Student: The target is the bacterial addiction module toxin RelE: MRLLNKKLLEKLKRKNKGNLSLVRAIDKLIKDFEDNDWENQADLKISRADADKVHSDSFYFFNINIHRTMILIEFQDNEATVVWAGTHQEYETTFKNNRNTIKRWLRSNDWI

The starting binder is a nanobody: QVQLVETGGGLVQPGGSLRLSCTASGFTFEYYAMNWVRQAPGKGLEWLSGISASGGTTSYADSVKGRFTISRDNAKNTLYLQMNSLQPDDTAVYFCARRRRGGKGYGLGGLDYWGQGTQVTVSS

The two are predicted to dock like this:
């Protein structure tokens, strides 16, 4: 599946070069997306059990070590876009583990 | 404000070719799937073609498959339709339209913003 806007993940890697487990988790996430052509959420969950659907059938959080990334997945296009990536603290501050807060963030950043 | 502006329509003889352009502004063009739709005189809307945000996936209605080619240039915020082997029944107003992100399926569903359209007339 084509993974767009990978620069957000590469930036997180550069900021954290000394954290080898994070770098490897990011590299594995990218490889998992690029090596698979998932048709639906069930196929995705087989390869990425950590996928957490957070808005519609299209927006998912993934774990990268203890940190988070949000990815828009358009299964019909075999295409995904990195929407957000950050530390665990940034995730809690930005989204507050709250689906309404996630939805408002997506809307205010023109994702929906 | 989201804006879509079609250009490149005109009068062409049967068997001829035209290239339509659609210039986008007011949104991040490269994050949206884009589409072409036409409306012939006295008829309803007909979905013609779609292209994914990256341009990596394309789809076509059977009526235009093999004759029309959709493409995009994300650096120029521009959508294209190359139309070959035009016939009189291709005469219509041609619209570009943006598909809502996370939409399902192809066709007319989920098109949230439309251009003004450009007239294509195929006549001797």
């Amino acid at each position: 599946m084509r993974l767009l806007n990978k620069k957000l993940l590469e930036k997180l890697k550069r900021k954290n070069k000394g954290n080898l487990s994070l770098v490897r988790a990011i590299d594995k996430l990218i490889k998992d997306f690029e090596d698979n052509d998932w048709e639906n959420q069930a196929d995705l969950k087989i390869s990425r059990a950590d996928a957490d659907k957070v808005h519609s059938d299209s927006f998912y959080f993934f774990n990268i070590n203890i940190h988070r990334t949000m990815i828009l997945i358009e299964f019909q296009d075999n295409e995904a876009t990195v929407v957000w990536a950050g530390t665990h603290q940034e995730y809690e501050t930005t989204f507050k583990n709250n689906r309404n807060t996630i939805k408002r963030w997506l809307r205010s950043n023109d994702w929906i | 404000q989201v804006q879509l502006v079609e250009t490149g329509g005109g009068l062409v003889q049967p068997g001829g070719s035209l290239r339509l352009s659609c210039t986008a502004s007011g949104f991040t063009f490269e994050y949206y799937a884009m589409n072409w739709v036409r409306q012939a005189p006295g008829k309803g809307l007909e979905w013609l073609s779609g292209i994914s945000a990256s341009g990596g996936t394309t789809s076509y209605a059977d009526s235009v498959k093999g004759r029309f080619t959709i493409s995009r240039d994300n650096a120029k915020n521009t959508l294209y339709l190359q139309m070959n082997s035009l016939q009189p029944d291709d005469t219509a107003v041609y619209f570009c339209a943006r598909r809502r992100r996370g939409g399902k399926g192809y066709g007319l569903g989920g098109l949230d913003y439309w251009g003004q359209g450009t007239q294509v007339t195929v006549s001797s």

Where do they meet?

Tutor: The structures are computed, and each binding change reflects how a prediction model rates the interface, not a measurement. Numbering runs sequentially along each chain, without an antibody scheme. The nanobody's CDR1 loop rests on target T81 and W111, CDR2 meets target R2, L4, D77 and E79, and CDR3 reaches target D57, L72, E74, Q76, D110 and W111.

Student: What does T57->E do in CDR2?

Tutor: This mutant is predicted to bind worse, so the starting design stays. Threonine hydrogen-bonds to target R2 and the backbone of target D77. The mutant cannot be placed reliably, perhaps because glutamate brings negative charge beside that aspartate.

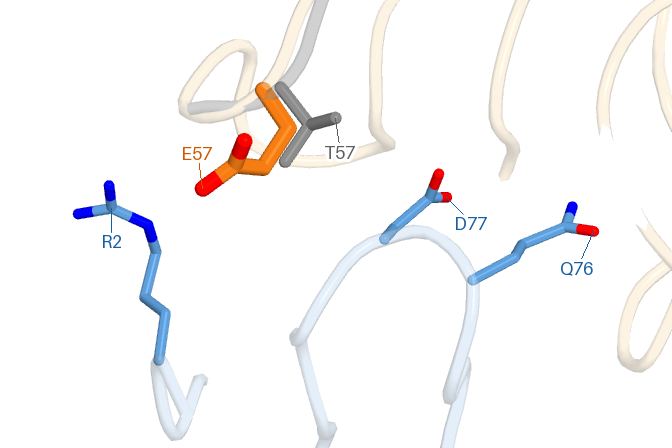
T57->E near target R2, Q76 and D77, with the old side chain gray, the new one orange and target residues blue. Dashes in these pictures mark polar contacts in a single prediction; some don't hold up in repeat predictions, and the text doesn't count them.

Student: And K104->T in CDR3?

Tutor: Predicted binding is about the same, and lysine stays. Its salt bridge to target D57 disappears, as does binder G102's backbone hydrogen bond to target E74, suggesting that neither is essential here.

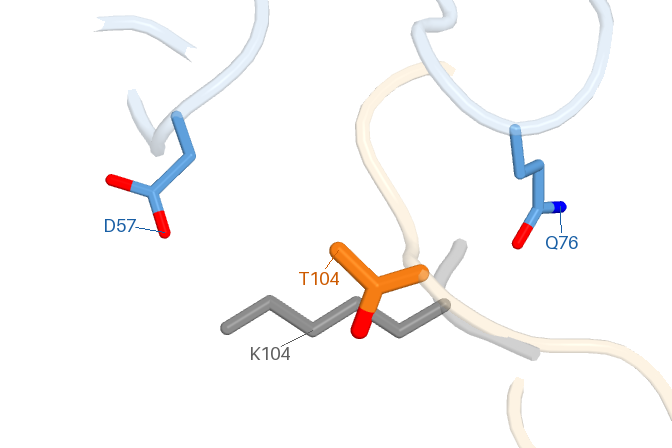
K104->T with target D57 and Q76.

Student: What about G56->Q/R101->W, in CDR2 and CDR3?

Tutor: The pair is predicted to bind worse and is dropped. Binder R101 lies against target L72 and W111 and hydrogen-bonds to the target backbone, while binder G56 only grazes the surface. The mutant's placement is uncertain. Tryptophan may be too bulky, but either edit could be responsible.

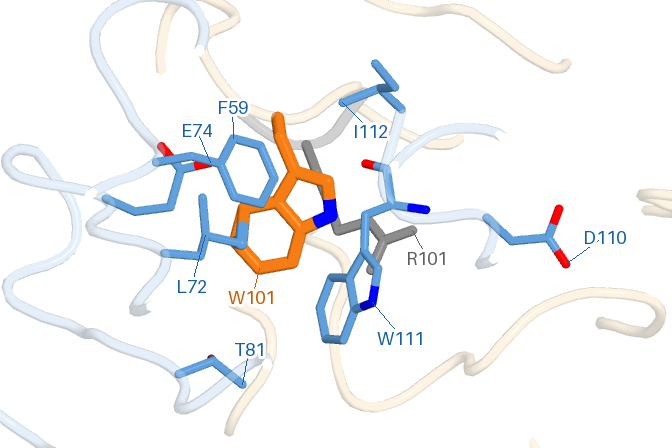
R101->W among target residues including L72, D110 and W111.

Student: How does R101->P/G103->V fare, within CDR3?

Tutor: It is predicted to bind better and becomes the best design so far. Proline gives up arginine's hydrogen bonds but keeps the nonpolar contact with target L72 and W111. Valine, like glycine, only brushes target E74 and Q76, while binder Y106 gains a hydrogen bond to target D77. Both edits restrict backbone freedom and may steady the loop, though neither can be credited alone.

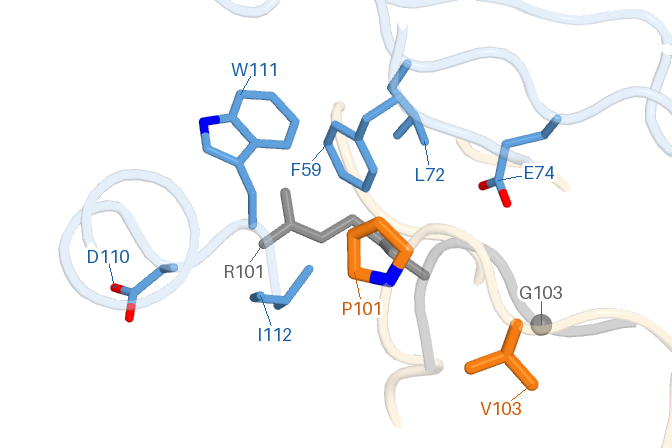
R101->P/G103->V with target residues including L72, E74 and W111.

Student: What happens with Y31->D/G56->D, in CDR1 and CDR2?

Tutor: Predicted binding is far worse, so neither is kept. Binder Y31 sits against target N5, T81 and W111 and hydrogen-bonds to that asparagine, whereas position 56 contributes little contact. No dependable pose emerges. A short, charged aspartate probably covers tyrosine's patch poorly, although the pair does not isolate it.

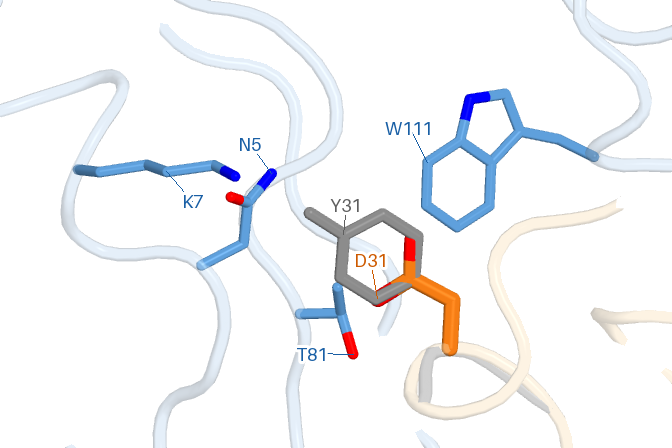
Y31->D laid onto the earlier design's pose, near target N5, T81 and W111.

Student: And S52->Y/A53->L in CDR2?

Tutor: That mutant is predicted to bind much worse and is set aside. Binder S52 and the backbone of A53 both hydrogen-bond to target E79. With the larger residues, the nanobody adopts a different pose, tyrosine meeting target D35, N36 and D37, and leucine meeting target R2 and E34. The original site seems to lack room for them.

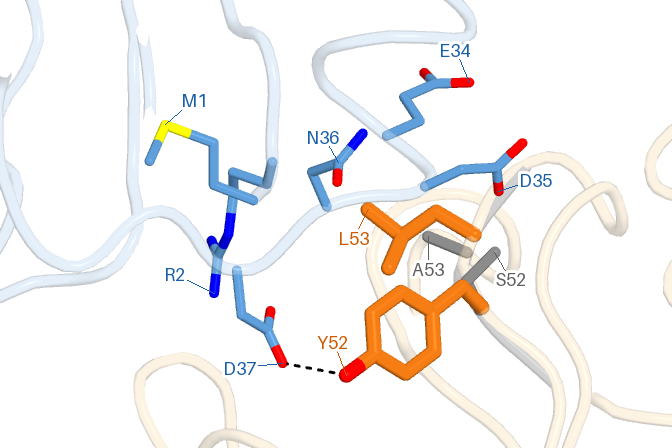
S52->Y/A53->L near target R2, E34 and D37, with the old binder laid onto the new pose.

Student: What comes of A53->E/R99->Q, in CDR2 and CDR3?

Tutor: They are predicted to bind far worse and are not carried forward. Binder R99 only skims target Q76, but A53's backbone bonds to target E79, so glutamate there could set two acids side by side. With no reliable pose and two edits, that remains an inference.

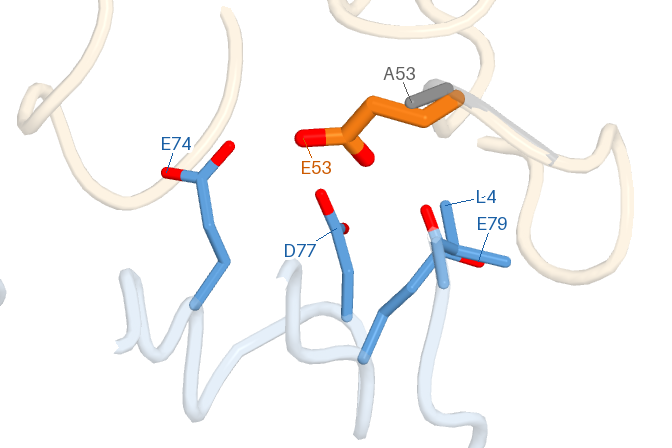
A53->E laid onto the earlier design's pose, near target L4, E74, D77 and E79.

Student: What about G105->H alone, in CDR3?

Tutor: Binding is predicted to be far worse, so glycine stays. Its backbone hydrogen bond to target Q76 is lost, and neighboring binder Y106 loses its packing against that glutamine and its bond to target D77. Glycine may permit a close approach or backbone shape that histidine cannot match.

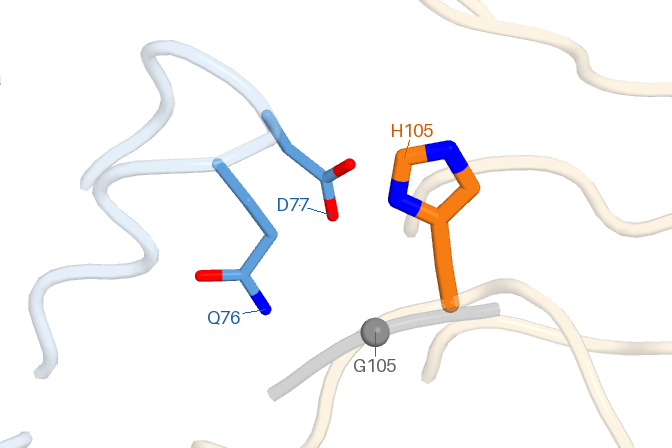
G105->H near target Q76 and D77, with the old binder laid onto the new pose.

Student: And S52->E/R98->W, in CDR2 and CDR3?

Tutor: This pair is also predicted to bind much worse and is discarded. Binder S52 touches two target acids, D77 and E79, which could repel glutamate. Replacing binder R98 also removes a positive charge near target D110. The mutant has no trustworthy pose to help separate these explanations.

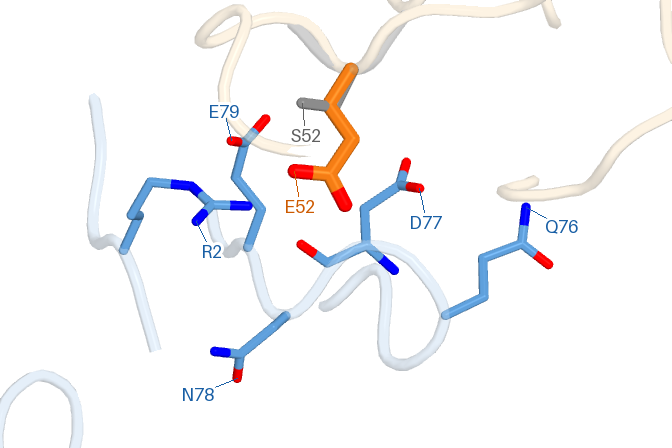
S52->E laid onto the earlier design's pose, near target residues including D77 and E79.

Student: How does Y32->K/G56->D do, in CDR1 and CDR2?

Tutor: It is predicted to bind better, and both edits join the best design so far. Lysine keeps tyrosine's hydrogen bond to the backbone of target D110 and adds a salt bridge to its side chain, as does binder R98. Aspartate pairs with target R2, despite lying near target E79. These charge pairs plausibly outweigh hydrogen bonds lost from binder S52, S54 and T57. Since G56->D is acceptable here, Y31->D looks the likelier cause of the earlier drop.

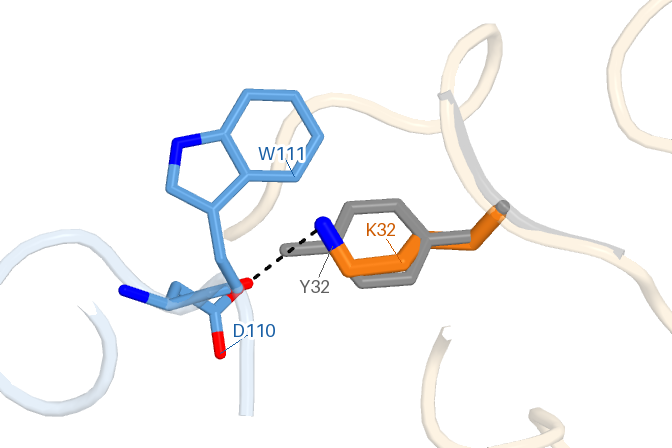
Y32->K with target D110 and W111.

Student: What does P101->W/G105->H do to CDR3?

Tutor: The mutant is predicted to bind far worse and is dropped. It replaces the proline against target L72 and W111 and the glycine bonded to target Q76, leaving no convincing placement. G105->H is already damaging alone, so tryptophan's share is unclear.

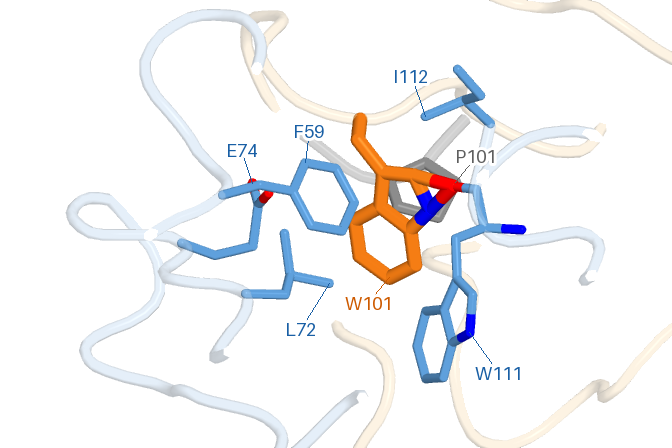
P101->W among target residues including F59, L72 and W111.

Student: And Y31->L in CDR1?

Tutor: With leucine the nanobody is predicted to bind better, making this the best design so far. The hydrogen bond to target N5 goes, but contact with target N5, T81 and W111 remains and extends to L4. This patch apparently rewards nonpolar fit more than tyrosine's hydrogen bond.

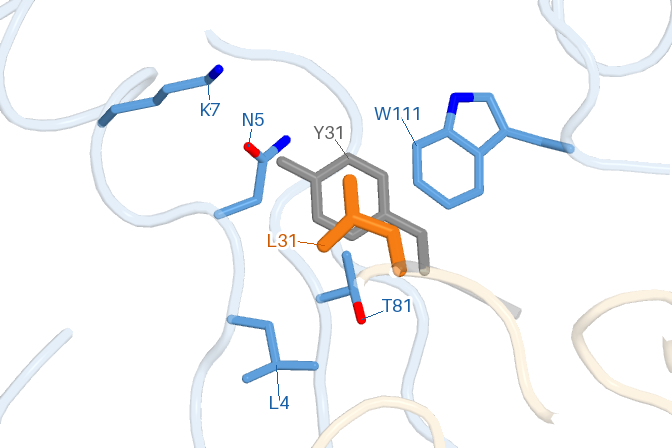
Y31->L with target L4, N5, K7, T81 and W111.

Student: What about D56->F/T57->R in CDR2?

Tutor: Predicted binding hardly changes, and the edits are not kept. Phenylalanine lies against target R2 in place of the salt bridge. Arginine still touches target D77 but hydrogen-bonds to the backbone of target Q76 instead. The new contacts may roughly compensate for the old.

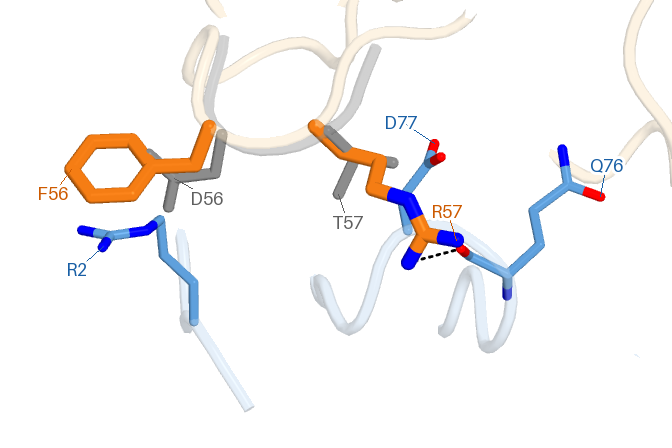
D56->F/T57->R with target R2, Q76 and D77.

Student: How about F27->V/V103->K, in CDR1 and CDR3?

Tutor: Together they are predicted to bind far worse, so both are left out. Neither position makes much target contact before or after, so their own contacts do not explain it. Elsewhere, binder K32 and Y106 lose hydrogen bonds to the target backbone, and P101 loses contact with target L72. The edits may disturb the loops' shapes.

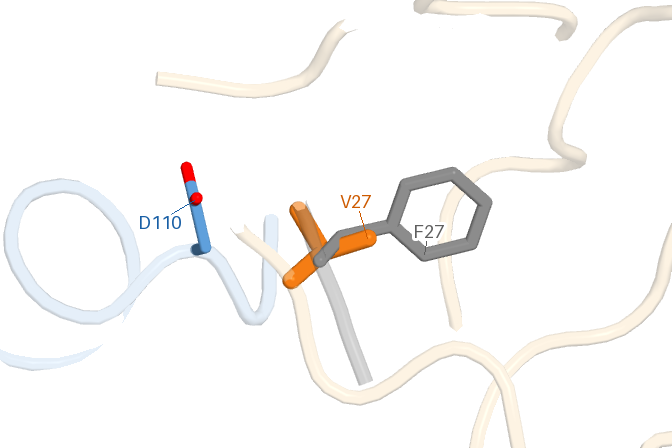
F27->V with target D110.

Student: And K32->G/D56->E, in CDR1 and CDR2?

Tutor: Much worse binding is predicted, and the best design so far stands. Glutamate preserves the salt bridge to target R2, but glycine loses lysine's hold on target D110. Binder R98 also loses its bridge to that aspartate, and P101 its contact with target L72. This points toward the missing lysine without isolating it.

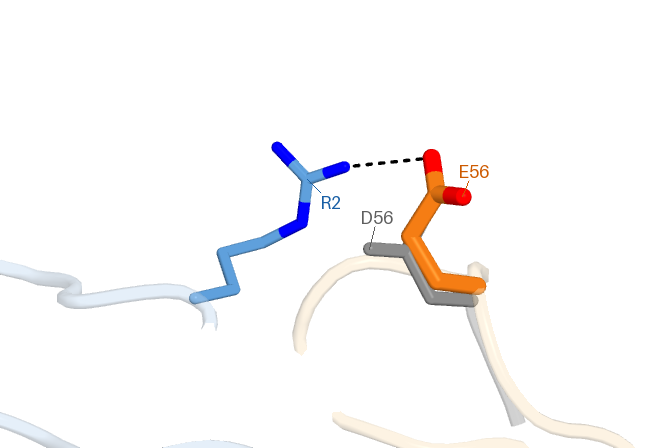
D56->E with target R2.

Student: What does S52->R do in CDR2?

Tutor: It is predicted to bind far worse, so serine stays. Serine fits against target D77, while the arginine mutant cannot be positioned with confidence. Positive charge might seem suited to this acidic spot, but mutants carrying tyrosine, glutamate or arginine here all fare badly, suggesting a size limit.

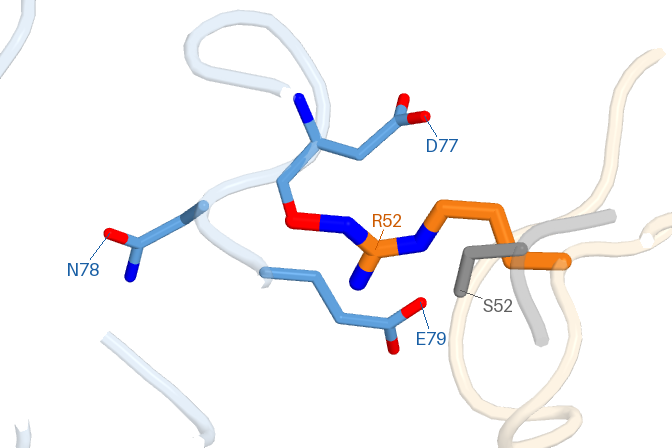
S52->R with target D77, N78 and E79.

Student: And T57->V in the same loop?

Tutor: This mutant is predicted to bind about as well, and threonine is retained. Similarly shaped valine still rests on target D77 without bonding to its backbone, so that hydrogen bond appears dispensable.

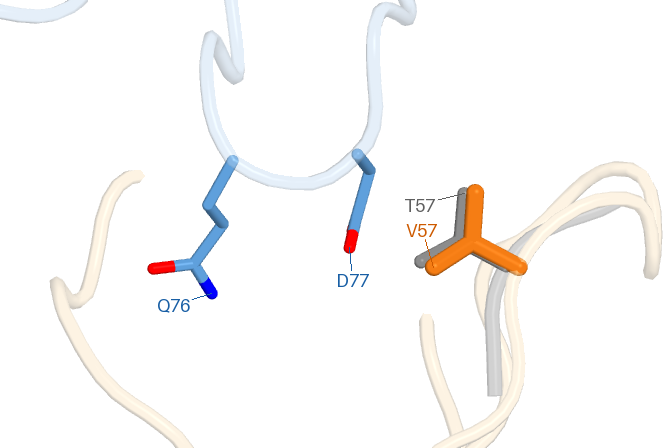
T57->V with target Q76 and D77.

Student: What about S54->F/P101->V, in CDR2 and CDR3?

Tutor: The pair is predicted to bind worse and is not adopted. Phenylalanine keeps the backbone hydrogen bond to target E79 but lacks serine's side-chain bond. Valine contacts target F59 and L72 rather than L72 and W111, and binder R100 and G102 lose contacts with target I112 and S58, respectively. Either edit could account for the decline.

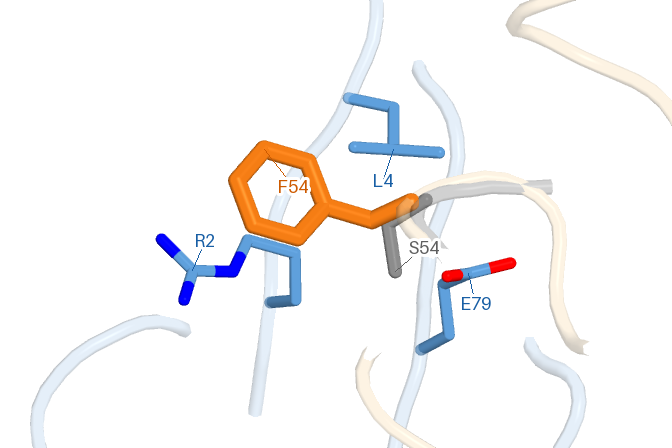
S54->F with target R2, L4 and E79.

Student: Which design is best overall?

Tutor: The one carrying Y31->L/Y32->K/G56->D/R101->P/G103->V, which is predicted to bind far better than the start, with a confidently modelled interface: QVQLVETGGGLVQPGGSLRLSCTASGFTFELKAMNWVRQAPGKGLEWLSGISASGDTTSYADSVKGRFTISRDNAKNTLYLQMNSLQPDDTAVYFCARRRPGVKGYGLGGLDYWGQGTQVTVSS

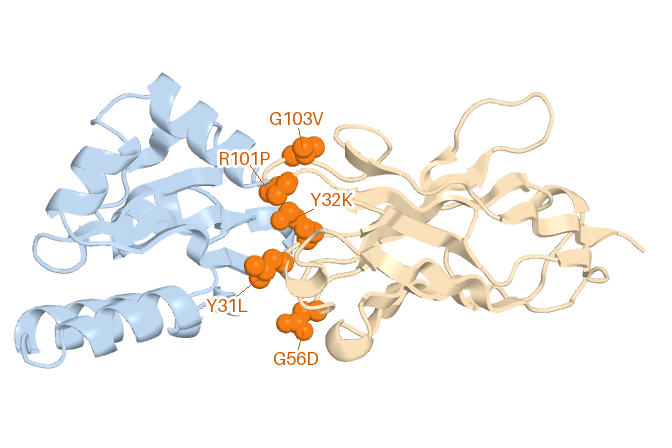
The whole final complex, with the target pale blue, the binder pale orange and side chains that differ from the start as orange spheres.

Student: So what does this target want from a binder?

Tutor: The predictions favor moderately sized nonpolar residues around target W111: leucine at binder position 31, also reaching target L4, and proline at 101, also reaching target L72. They favor positive binder K32 and R98 beside target D110, and aspartate at 56 opposite target R2, although that salt bridge seems replaceable.

Along target Q76 to E79, they favor small residues that let the loops approach and hydrogen-bond: binder S52, A53, S54 and G105, supported by the larger Y106. Binder positions 57 and 104 are more tolerant, accepting valine and threonine, respectively.

They disfavor bulk at binder 52 or 105 and glutamate at 57. Paired edits also caution against acids at 31 or 53, glycine at 32, tryptophan at 101, and assuming that residues with little target contact, such as F27 and V103, can be changed freely.